The target is a response regulator from Bacillales.

Target sequence: MNLTIKSNKLVIIKRDRILFIPLNEIFNFERFNQKTYIQTYNEEIHIRDSLKYLETILPEQFKRTHRSFIINTEHVRELKVLNNNTYEAFLPGDNQALVNRELIKLVL

Starting nanobody, numbered sequentially along the chain: QVQLQESGGGLVMTGGSLRLSCAVSGRTFDLNLYAWFRQAPGKEREFVSGMSWFYEVSYSADSVKDRFTISRDKTKNTVYLQMNSLKPEDTAVYYCAASSSREFGLVRDERGYDYWGQGTQVTVSS

The predicted pose of the binder on its target:
């Protein structure tokens, strides 16, 4: 239990520090090669917890839009067609994420 | 540490088809981006088609999007470019490229790739 939500912050307990990240500063979570990358206002944070687990603890503005992405829908600036099955979601700080066509209603 | 070797180029008539192969060897477990670029004589190298393995997406440049398809066979560790309805304008040296980059926005950008093949010539005649 190194990952929890408290007082509108994602609390991450690491070996040598504890991070308190306001939820409104989180743009997305990206799953890549057995690591989860958290894109925030100030930095990229790495955790090993799955997107499936994160879905169980994150509040409603966070949507699983792709097998590799959870996005904070409050920060989406634009959706652009990438191909027949996928949109690109553009978030602040040149952050981009993927949205399956069948899941676009979660962002709208 | 990663090696790419293209094959399957050659001479083909306008309207014909050709499949390029790119054998990928070495430390390949974390490779994510794969692409084909091409360079015609006297021109800059340009993006043709690319994919992200882990994100399971692909797309092609507008000039080829209904004619060319990139794919990967994980079992053979080989990347393909299927080229249909070939035109003289498609004449070029075709290069396979790969990287472990997560930056999906770089899939069309030469800067997104660490590993490159030697190229294979495709010539489309009338």
């Amino acid at each position: 239990m190194n990952l929890t939500i408290k007082s509108n912050k994602l609390v991450i307990i690491k070996r040598d520090r504890i991070l308190f990240i306001p939820l409104n500063e989180i743009f997305n979570f990206e799953r890549f090669n057995q690591k989860t990358y958290i894109q925030t206002y100030n930095e990229e944070i790495h955790i090993r917890d799955s997107l499936k687990y994160l879905e169980t603890i994150l509040p409603e503005q966070f949507k699983r839009t792709h097998r590799s992405f959870i996005i904070n829908t409050e920060h989406v600036r634009e959706l652009k067609v990438l191909n027949n099955n996928t949109y690109e979601a553009f978030l602040p700080g040149d952050n981009q994420a993927l949205v399956n066509r069948e899941l676009i209603k979660l962002v709208l | 540490q990663v090696q790419l070797q293209e094959s399957g180029g050659g001479l083909v008539m306008t309207g014909g088809s050709l499949r390029l192969s790119c054998a990928v060897s070495g430390r390949t477990f974390d490779l994510n981006l794969y692409a084909w670029f091409r360079q015609a004589p006297g021109k800059e190298r340009e993006f043709v088609s690319g994919m992200s393995w882990f994100y399971e997406v692909s797309y092609s440049a507008d000039s080829v999007k209904d004619r060319f398809t990139i794919s990967r066979d994980k079992t053979k560790n080989t990347v393909y470019l299927q080229m249909n309805s070939l035109k003289p304008e498609d004449t070029a040296v075709y290069y396979c490229a790969a990287s472990s980059s997560r930056e999906f926005g770089l899939v069309r950008d030469e800067r997104g790739y660490d590993y490159w093949g030697q190229g294979t010539q495709v010539t489309v005649s009338s």

Every structure, gain and loss described here is computed rather than measured.

## Design 1: Tyr55→Val and Gly105→Pro

The binder's Tyr55, in CDR2, hydrogen-bonds to the target's Glu30, packs against Glu30, Phe32, Ser68, Phe69 and Leu98, and makes a backbone hydrogen bond with His66. Gly105, in CDR3, only grazes the target's Gln96.

By the model's reckoning, the variant with valine and proline is a weaker binder than the start, which remains the working design. No reliable pose emerges. Valine may be too short to replace the ring, though proline could also distort CDR3.

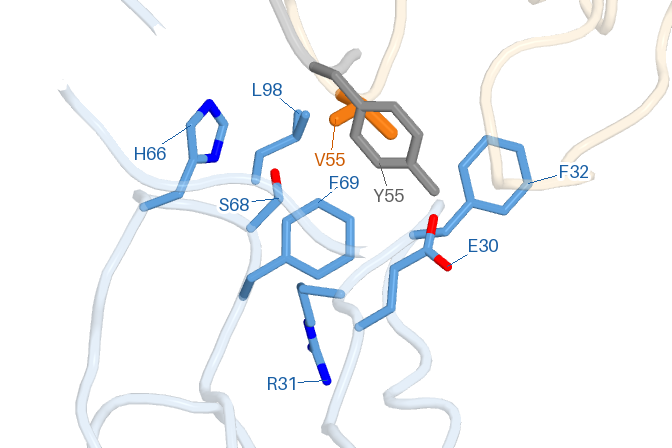
Tyr55→Val, with the old side chain gray, the new one orange, and target residues including Glu30, Phe32 and Phe69 blue. The close-ups each come from a single predicted structure, whose polar contacts are dashed; the discussion ignores those that don't recur across predictions.

## Design 2: Phe54→Ile and Arg102→Ser

In CDR2, Phe54 rests on the target's Phe32. In CDR3, Arg102 forms salt bridges with the target's Glu30 and Glu44 and lies against Phe32 and Tyr37.

The complex bearing both changes is likely looser than with the working design, and its geometry is uncertain. Serine has neither arginine's charge nor its reach, a plausible cause, but isoleucine may contribute.

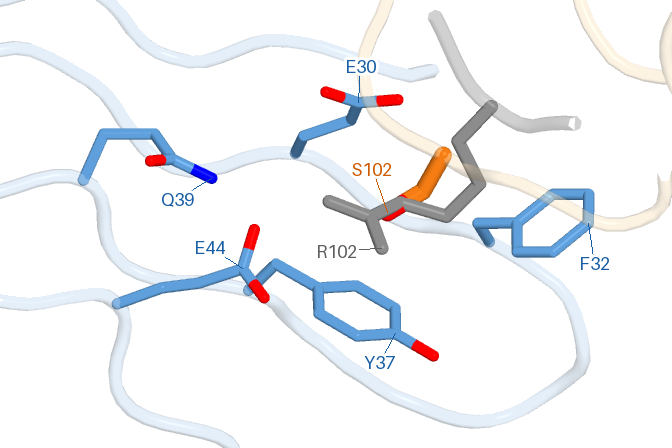
Arg102→Ser, near the target's Glu30, Phe32, Tyr37 and Glu44.

## Design 3: Arg102→Tyr

Here the binder's Arg102 changes alone, from the same seat among the target's two glutamates and two aromatic rings.

The predicted effect is to weaken binding, and the model cannot place the nanobody with confidence. Tyrosine offers bulk and a hydroxyl but no positive charge, which suggests that this acidic patch needs the salt bridges.

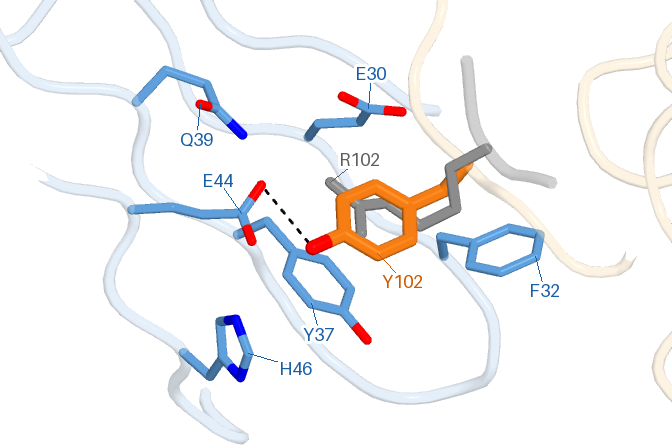
Arg102→Tyr, with the target's Glu30, Phe32, Tyr37 and Glu44.

## Design 4: Gly105→Arg

The binder's Gly105 has no side chain and only brushes the target's Gln96.

With arginine there, binding would probably be improved, and this becomes the working design. Arg105 packs against the target's Glu88 and Gln96 and hydrogen-bonds to the backbone of Asp94. Gln96 also gains hydrogen bonds with the binder's Tyr55 and the backbones of Arg102 and Phe104, although Phe104 leaves the target's Leu82. A long, positive side chain seems to suit this acidic, polar surface and may steady the loop.

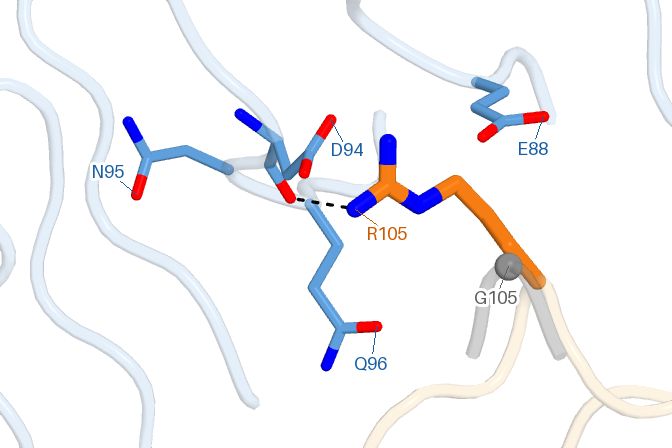
Gly105→Arg, beside the target's Glu88, Asp94, Asn95 and Gln96.

## Design 5: Phe29→Tyr, Tyr55→Gly and Tyr59→Ile

Phe29, in CDR1, has no lasting contact with the target. Tyr55 now hydrogen-bonds to the target's Glu30 and Gln96 while packing against Glu30, Phe32, Ser68 and Phe69. Tyr59, in CDR2, leans on the target's Leu82.

In silico, the trio should lower affinity sharply. No dependable pose is found. Removing the well-packed ring at 55 is the leading suspect, though the three effects cannot be separated.

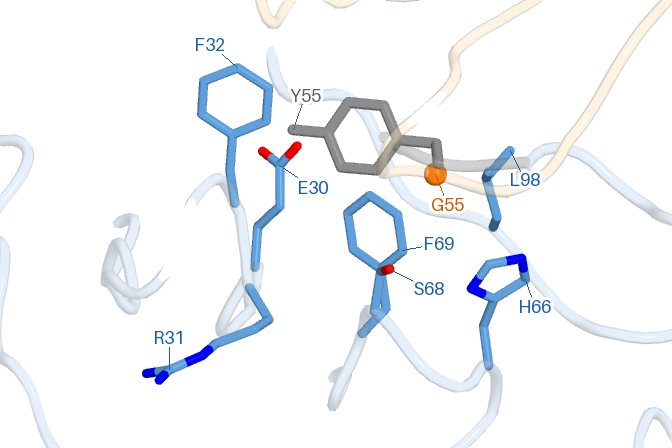
Tyr55→Gly, among the target's Glu30, Phe32, Ser68 and Phe69.

## Design 6: Tyr55→Arg

This time only Tyr55 changes, exchanging its ring by the target's Glu30, Phe32 and Phe69 for a charged chain.

The prediction places the variant far below the working design, with no settled pose. Arginine might pair with Glu30, but the binder's Arg102 already does, and a flexible, charged chain probably fits poorly against the target's rings.

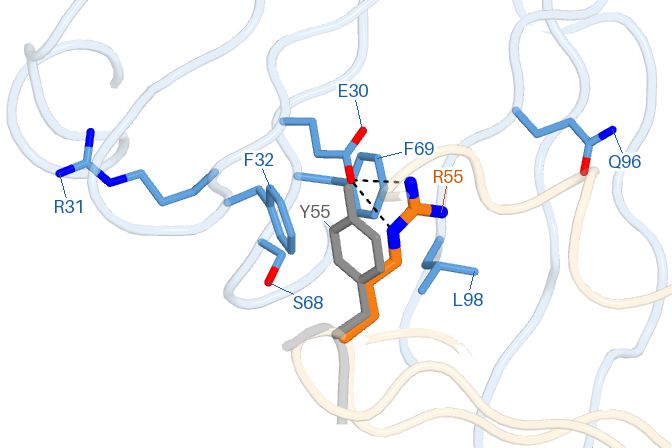
Tyr55→Arg, with the target's Glu30, Phe32, Phe69 and Gln96.

## Design 7: Phe54→Glu and Tyr55→Phe

The binder's Phe54 lies against the target's Phe32 and Asn33. Next door, Tyr55 combines ring packing with hydrogen bonds to the target's Glu30 and Gln96.

The model rates the pair a stronger binder, and both changes enter the working design. Phe55 gives up those hydrogen bonds but keeps the packing and makes a backbone hydrogen bond with the target's His66. Glu54 still touches Phe32 and adds a backbone hydrogen bond with Arg67. The binder's Arg102 gains packing on Glu30, while Arg105 lets go of Asp94. The ring at 55 apparently matters more than its hydroxyl, though either change could explain the gain.

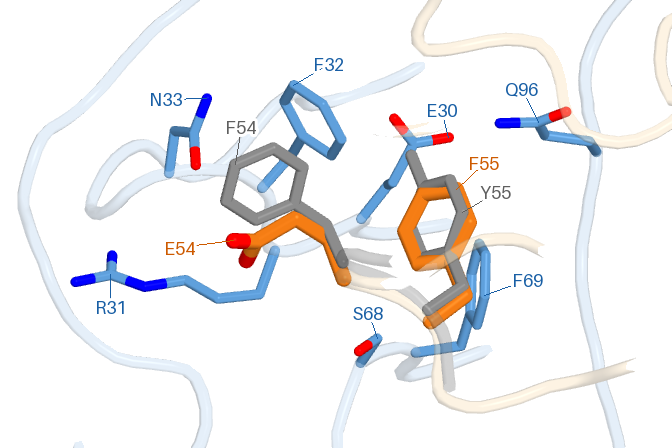
Phe54→Glu and Tyr55→Phe, near the target's Glu30, Phe32, Asn33 and Phe69.

## Design 8: Asn32→Trp, Phe55→Asn and Arg102→Tyr

All three binder residues, including Asn32 in CDR1, touch the target's Phe32. Phe55 also meets Ser68 and Phe69, and Arg102 bridges Glu30 and Glu44.

The resulting complex is likely much looser than with the working design, and the model offers no trustworthy pose. Tyrosine at 102 was already unfavorable alone, and losing the ring at 55 or adding bulk at 32 may compound that.

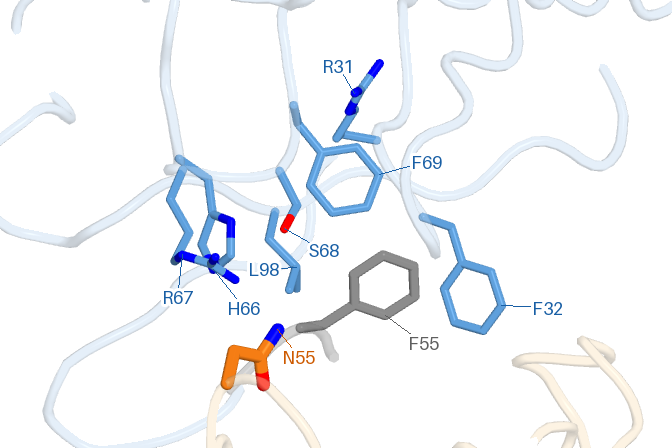
Phe55→Asn, laid onto the earlier design's pose, with the target's Phe32, Ser68 and Phe69.

## Design 9: Ser58→Ile and Phe104→Ser

Ser58, in CDR2, makes a backbone hydrogen bond with the target's Asn83. Phe104, in CDR3, packs against the target's Glu88, Gln96 and Leu98, with a backbone hydrogen bond to Gln96.

Together these changes are expected to weaken binding greatly. The nanobody's position becomes uncertain. Serine could cover little of the surface under Phe104's ring, although isoleucine at 58 may share the blame.

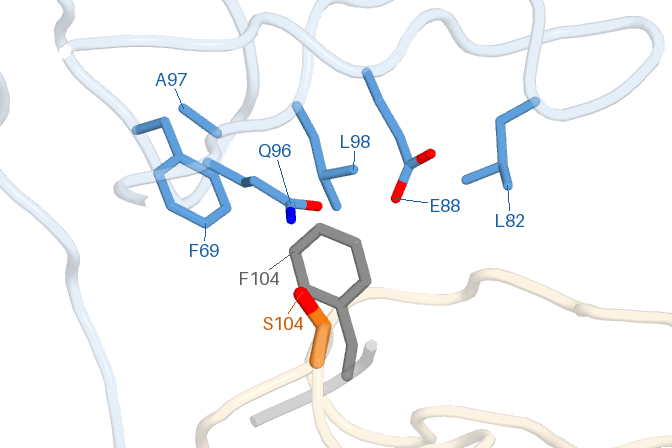
Phe104→Ser, beside the target's Glu88, Gln96 and Leu98.

## Design 10: Phe55→Tyr and Arg105→Gly

Both changes restore starting residues. Phe55 sits against the target's Phe32 and Phe69, while Arg105 now forms a salt bridge with Glu88, packs on Phe90 and Gln96, and hydrogen-bonds to the backbone of Asn95.

If both were reverted, binding would probably be badly compromised. Tyr55 regains its hydrogen bond to the target's Glu30, but Gly105 merely skims Gln96, and the binder's Arg102 and Phe104 lose their backbone bonds to that residue. This largely mirrors design 4, supporting the idea that Arg105 helps hold CDR3 in place.

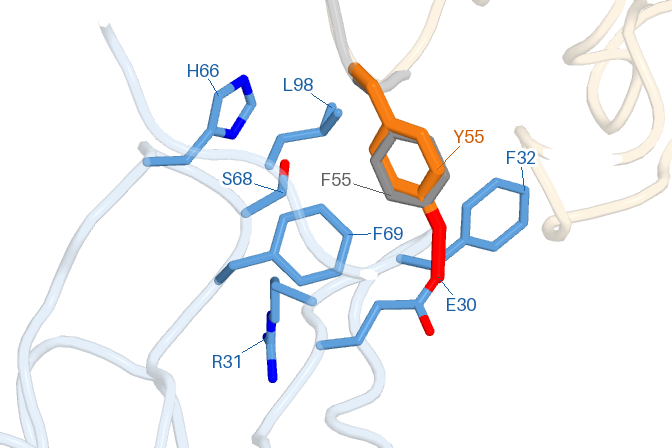
Phe55→Tyr, with the target's Glu30, Phe32, Phe69 and Leu98.

## Design 11: Phe29→Asp and Glu103→Tyr

The binder's Phe29 makes no steady contact, and Glu103, in CDR3, only just reaches the target's Gln96.

In silico, the pair should raise affinity, so both join the working design. Asp29 stays clear of the target, and Tyr103 only brushes its Glu44 and Gln96. The binder's Phe104 trades packing on Glu88 and Gln96 for Leu82, and Arg102 loses its packing on Glu30. These contacts do not explain the gain, though removing a negative charge near an acidic surface might help.

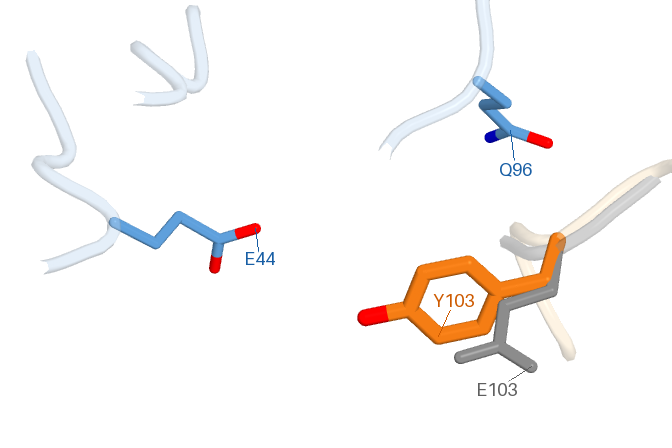
Glu103→Tyr, near the target's Glu44 and Gln96.

## Design 12: Asn32→Tyr and Arg105→Glu

The binder's Asn32 rests on the target's Phe32, and Arg105 hydrogen-bonds to the backbone of the target's Asn95.

This combination is predicted to rank well below the working design, and it yields no convincing pose. Glutamate cannot donate that hydrogen bond and may be repelled by the target's Glu88 and Asp94. Tyrosine at 32 could also crowd the interface.

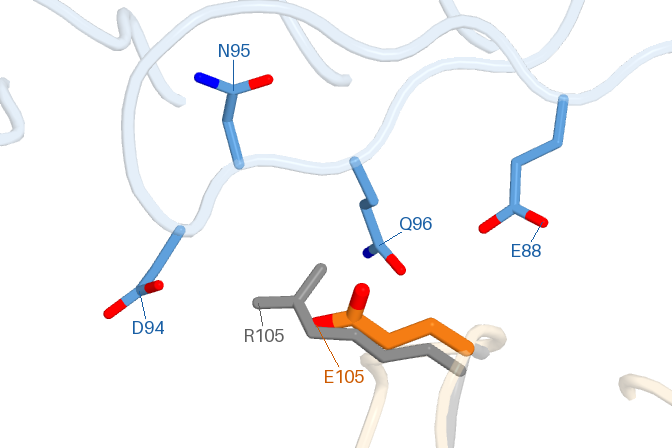
Arg105→Glu, laid onto the earlier design's pose, with the target's Glu88, Asp94 and Asn95.

## Design 13: Phe55→Trp and Arg105→Asn

Phe55 nestles among the target's Glu30, Phe32, Ser68 and Phe69, while Arg105 reaches the backbone of Asn95.

By the model's estimate, this is a much weaker binder than the working design, with no clear docking position. Tryptophan may be too large for its site, or asparagine too short and uncharged to stand in for arginine.

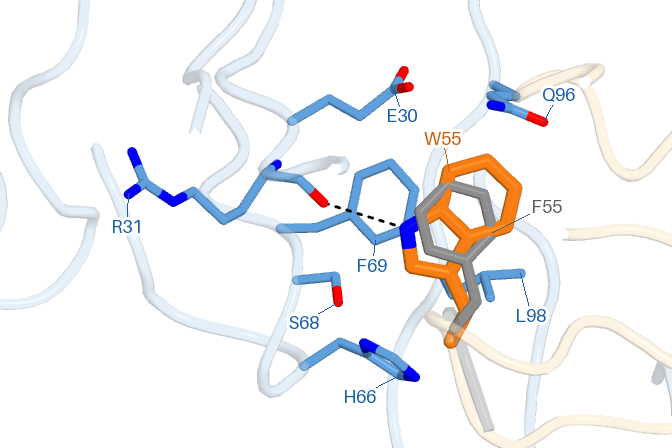
Phe55→Trp, among the target's Glu30, Ser68, Phe69 and Leu98.

## Design 14: Asn32→Asp and Tyr103→Gln

The binder's Asn32 packs on the target's Phe32, and Tyr103 lightly touches the target's Glu44 and Gln96.

The complex with both changes is likely looser than with the working design. Asp32 keeps the Phe32 contact, Gln103 grazes the target's Asp94 and Gln96, and the binder's Arg105 gains packing on Gln96. The contacts offer no clear explanation, though added negative charge may be unwelcome.

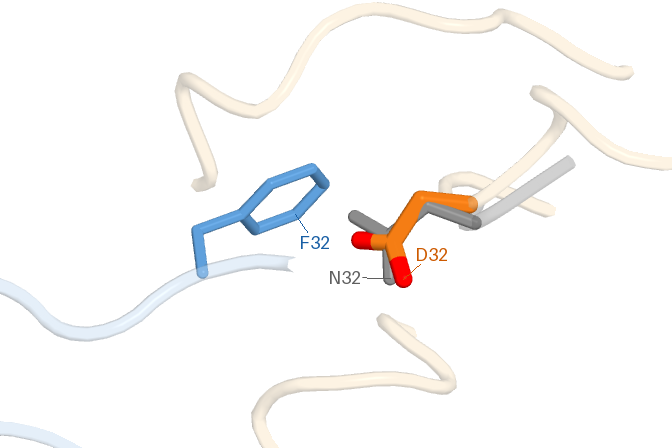
Asn32→Asp, against the target's Phe32.

## Design 15: Asn32→Met

Now the binder's Asn32, whose only steady partner is the target's Phe32, changes by itself.

Methionine's computed effect is to weaken binding severely, leaving no reliable pose. A greasy side chain might seem suited to a phenyl ring, but this position may need asparagine's compact, neutral, polar character, perhaps to shape CDR1.

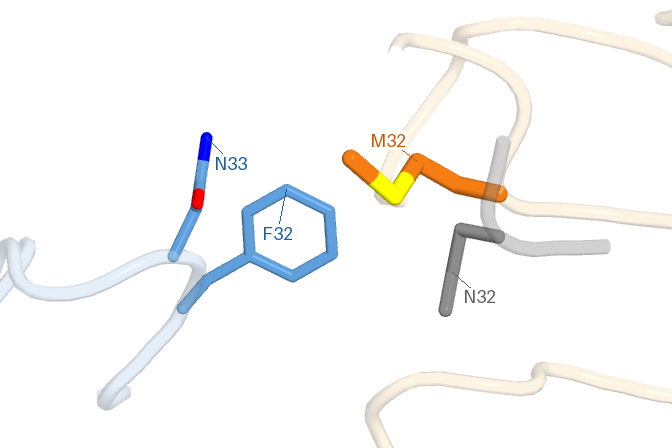
Asn32→Met, near the target's Phe32 and Asn33.

## Design 16: Ser58→Thr, Ser100→Arg and Val107→Leu

Ser58 has its backbone hydrogen bond with the target's Asn83. In CDR3, Ser100 hardly touches the target's Phe32, and Val107 makes no persistent contact.

With all three changes, binding would probably be improved, and they are carried into the working design. Each new residue has much the same contacts as the old one. The difference appears at the binder's Phe104, which leaves Leu82 and packs against the target's Phe69, Glu88 and Gln96. The benefit may be indirect, through loop positioning, and no single change can claim it.

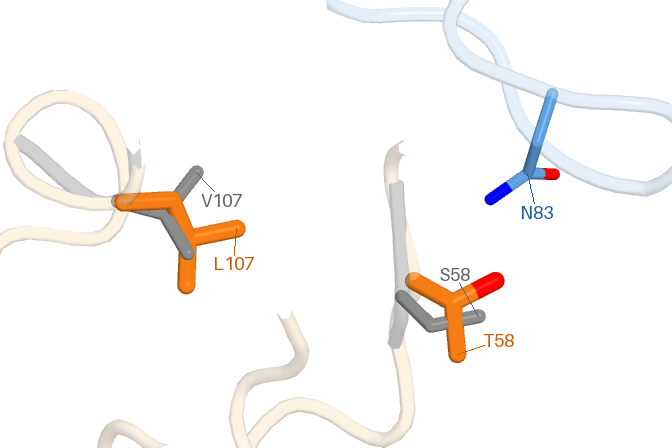
Ser58→Thr and Val107→Leu, with the target's Asn83.

## Design 17: Val57→Asn and Phe104→Leu

Val57, in CDR2, packs against the target's Leu82, Thr86 and Leu98. Phe104 covers the target's Phe69, Glu88, Gln96 and Leu98.

In silico, these changes should lower affinity substantially, and no credible pose results. Asparagine brings a polar group to a largely greasy patch, while leucine lacks phenylalanine's broad, flat face. Either could be responsible.

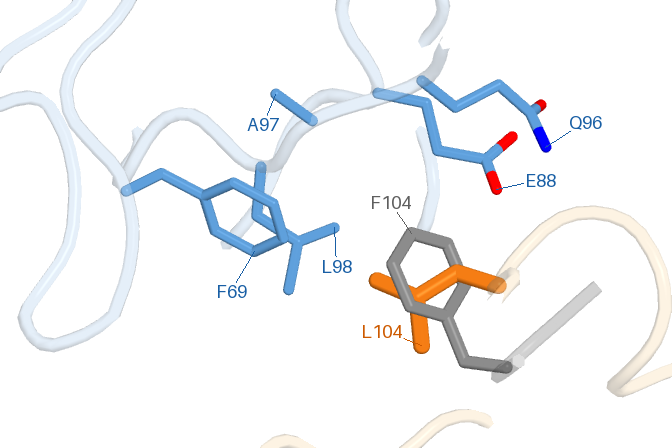
Phe104→Leu, among the target's Phe69, Glu88, Gln96 and Leu98.

## What this target wants

The best overall is design 16, predicted to bind far better than the start, with moderate confidence in its interface. It carries Phe29→Asp, Phe54→Glu, Tyr55→Phe, Ser58→Thr, Ser100→Arg, Glu103→Tyr, Gly105→Arg and Val107→Leu.

Final sequence: QVQLQESGGGLVMTGGSLRLSCAVSGRTDDLNLYAWFRQAPGKEREFVSGMSWEFEVTYSADSVKDRFTISRDKTKNTVYLQMNSLKPEDTAVYYCAASRSRYFRLLRDERGYDYWGQGTQVTVSS

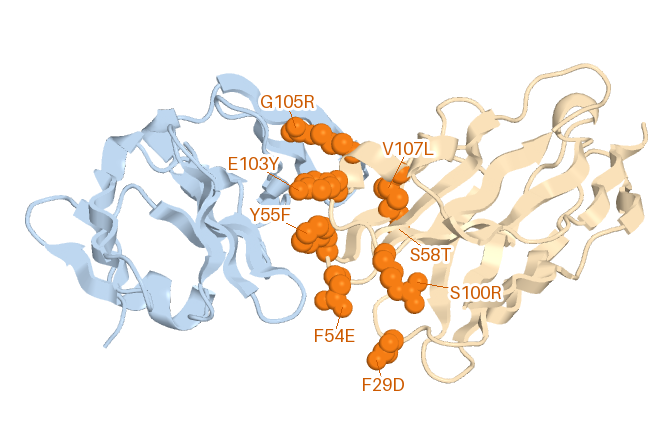
The whole final complex, with the target pale blue, the binder pale orange, and side chains that differ from the start as orange spheres.

The predictions favor a binder that pairs aromatic packing with well-placed positive charge. Position 55 suits phenylalanine or tyrosine against the target's Phe32 and Phe69. Position 102 wants arginine for the target's Glu30 and Glu44, and 105 wants arginine beside Glu88, Asn95 and Gln96. Phenylalanine at 104 and valine at 57 appear worth keeping over the target's Leu98, though neither was changed alone.

Around that core, the models favor a compact, neutral asparagine at binder position 32. They also retain Glu56's salt bridge with the target's Arg67, Thr58's backbone bond with Asn83 and Tyr59's packing on Leu82. They argue against small or charged residues at 55, bulky ones at 32, and giving up the positive charge at 102 or 105.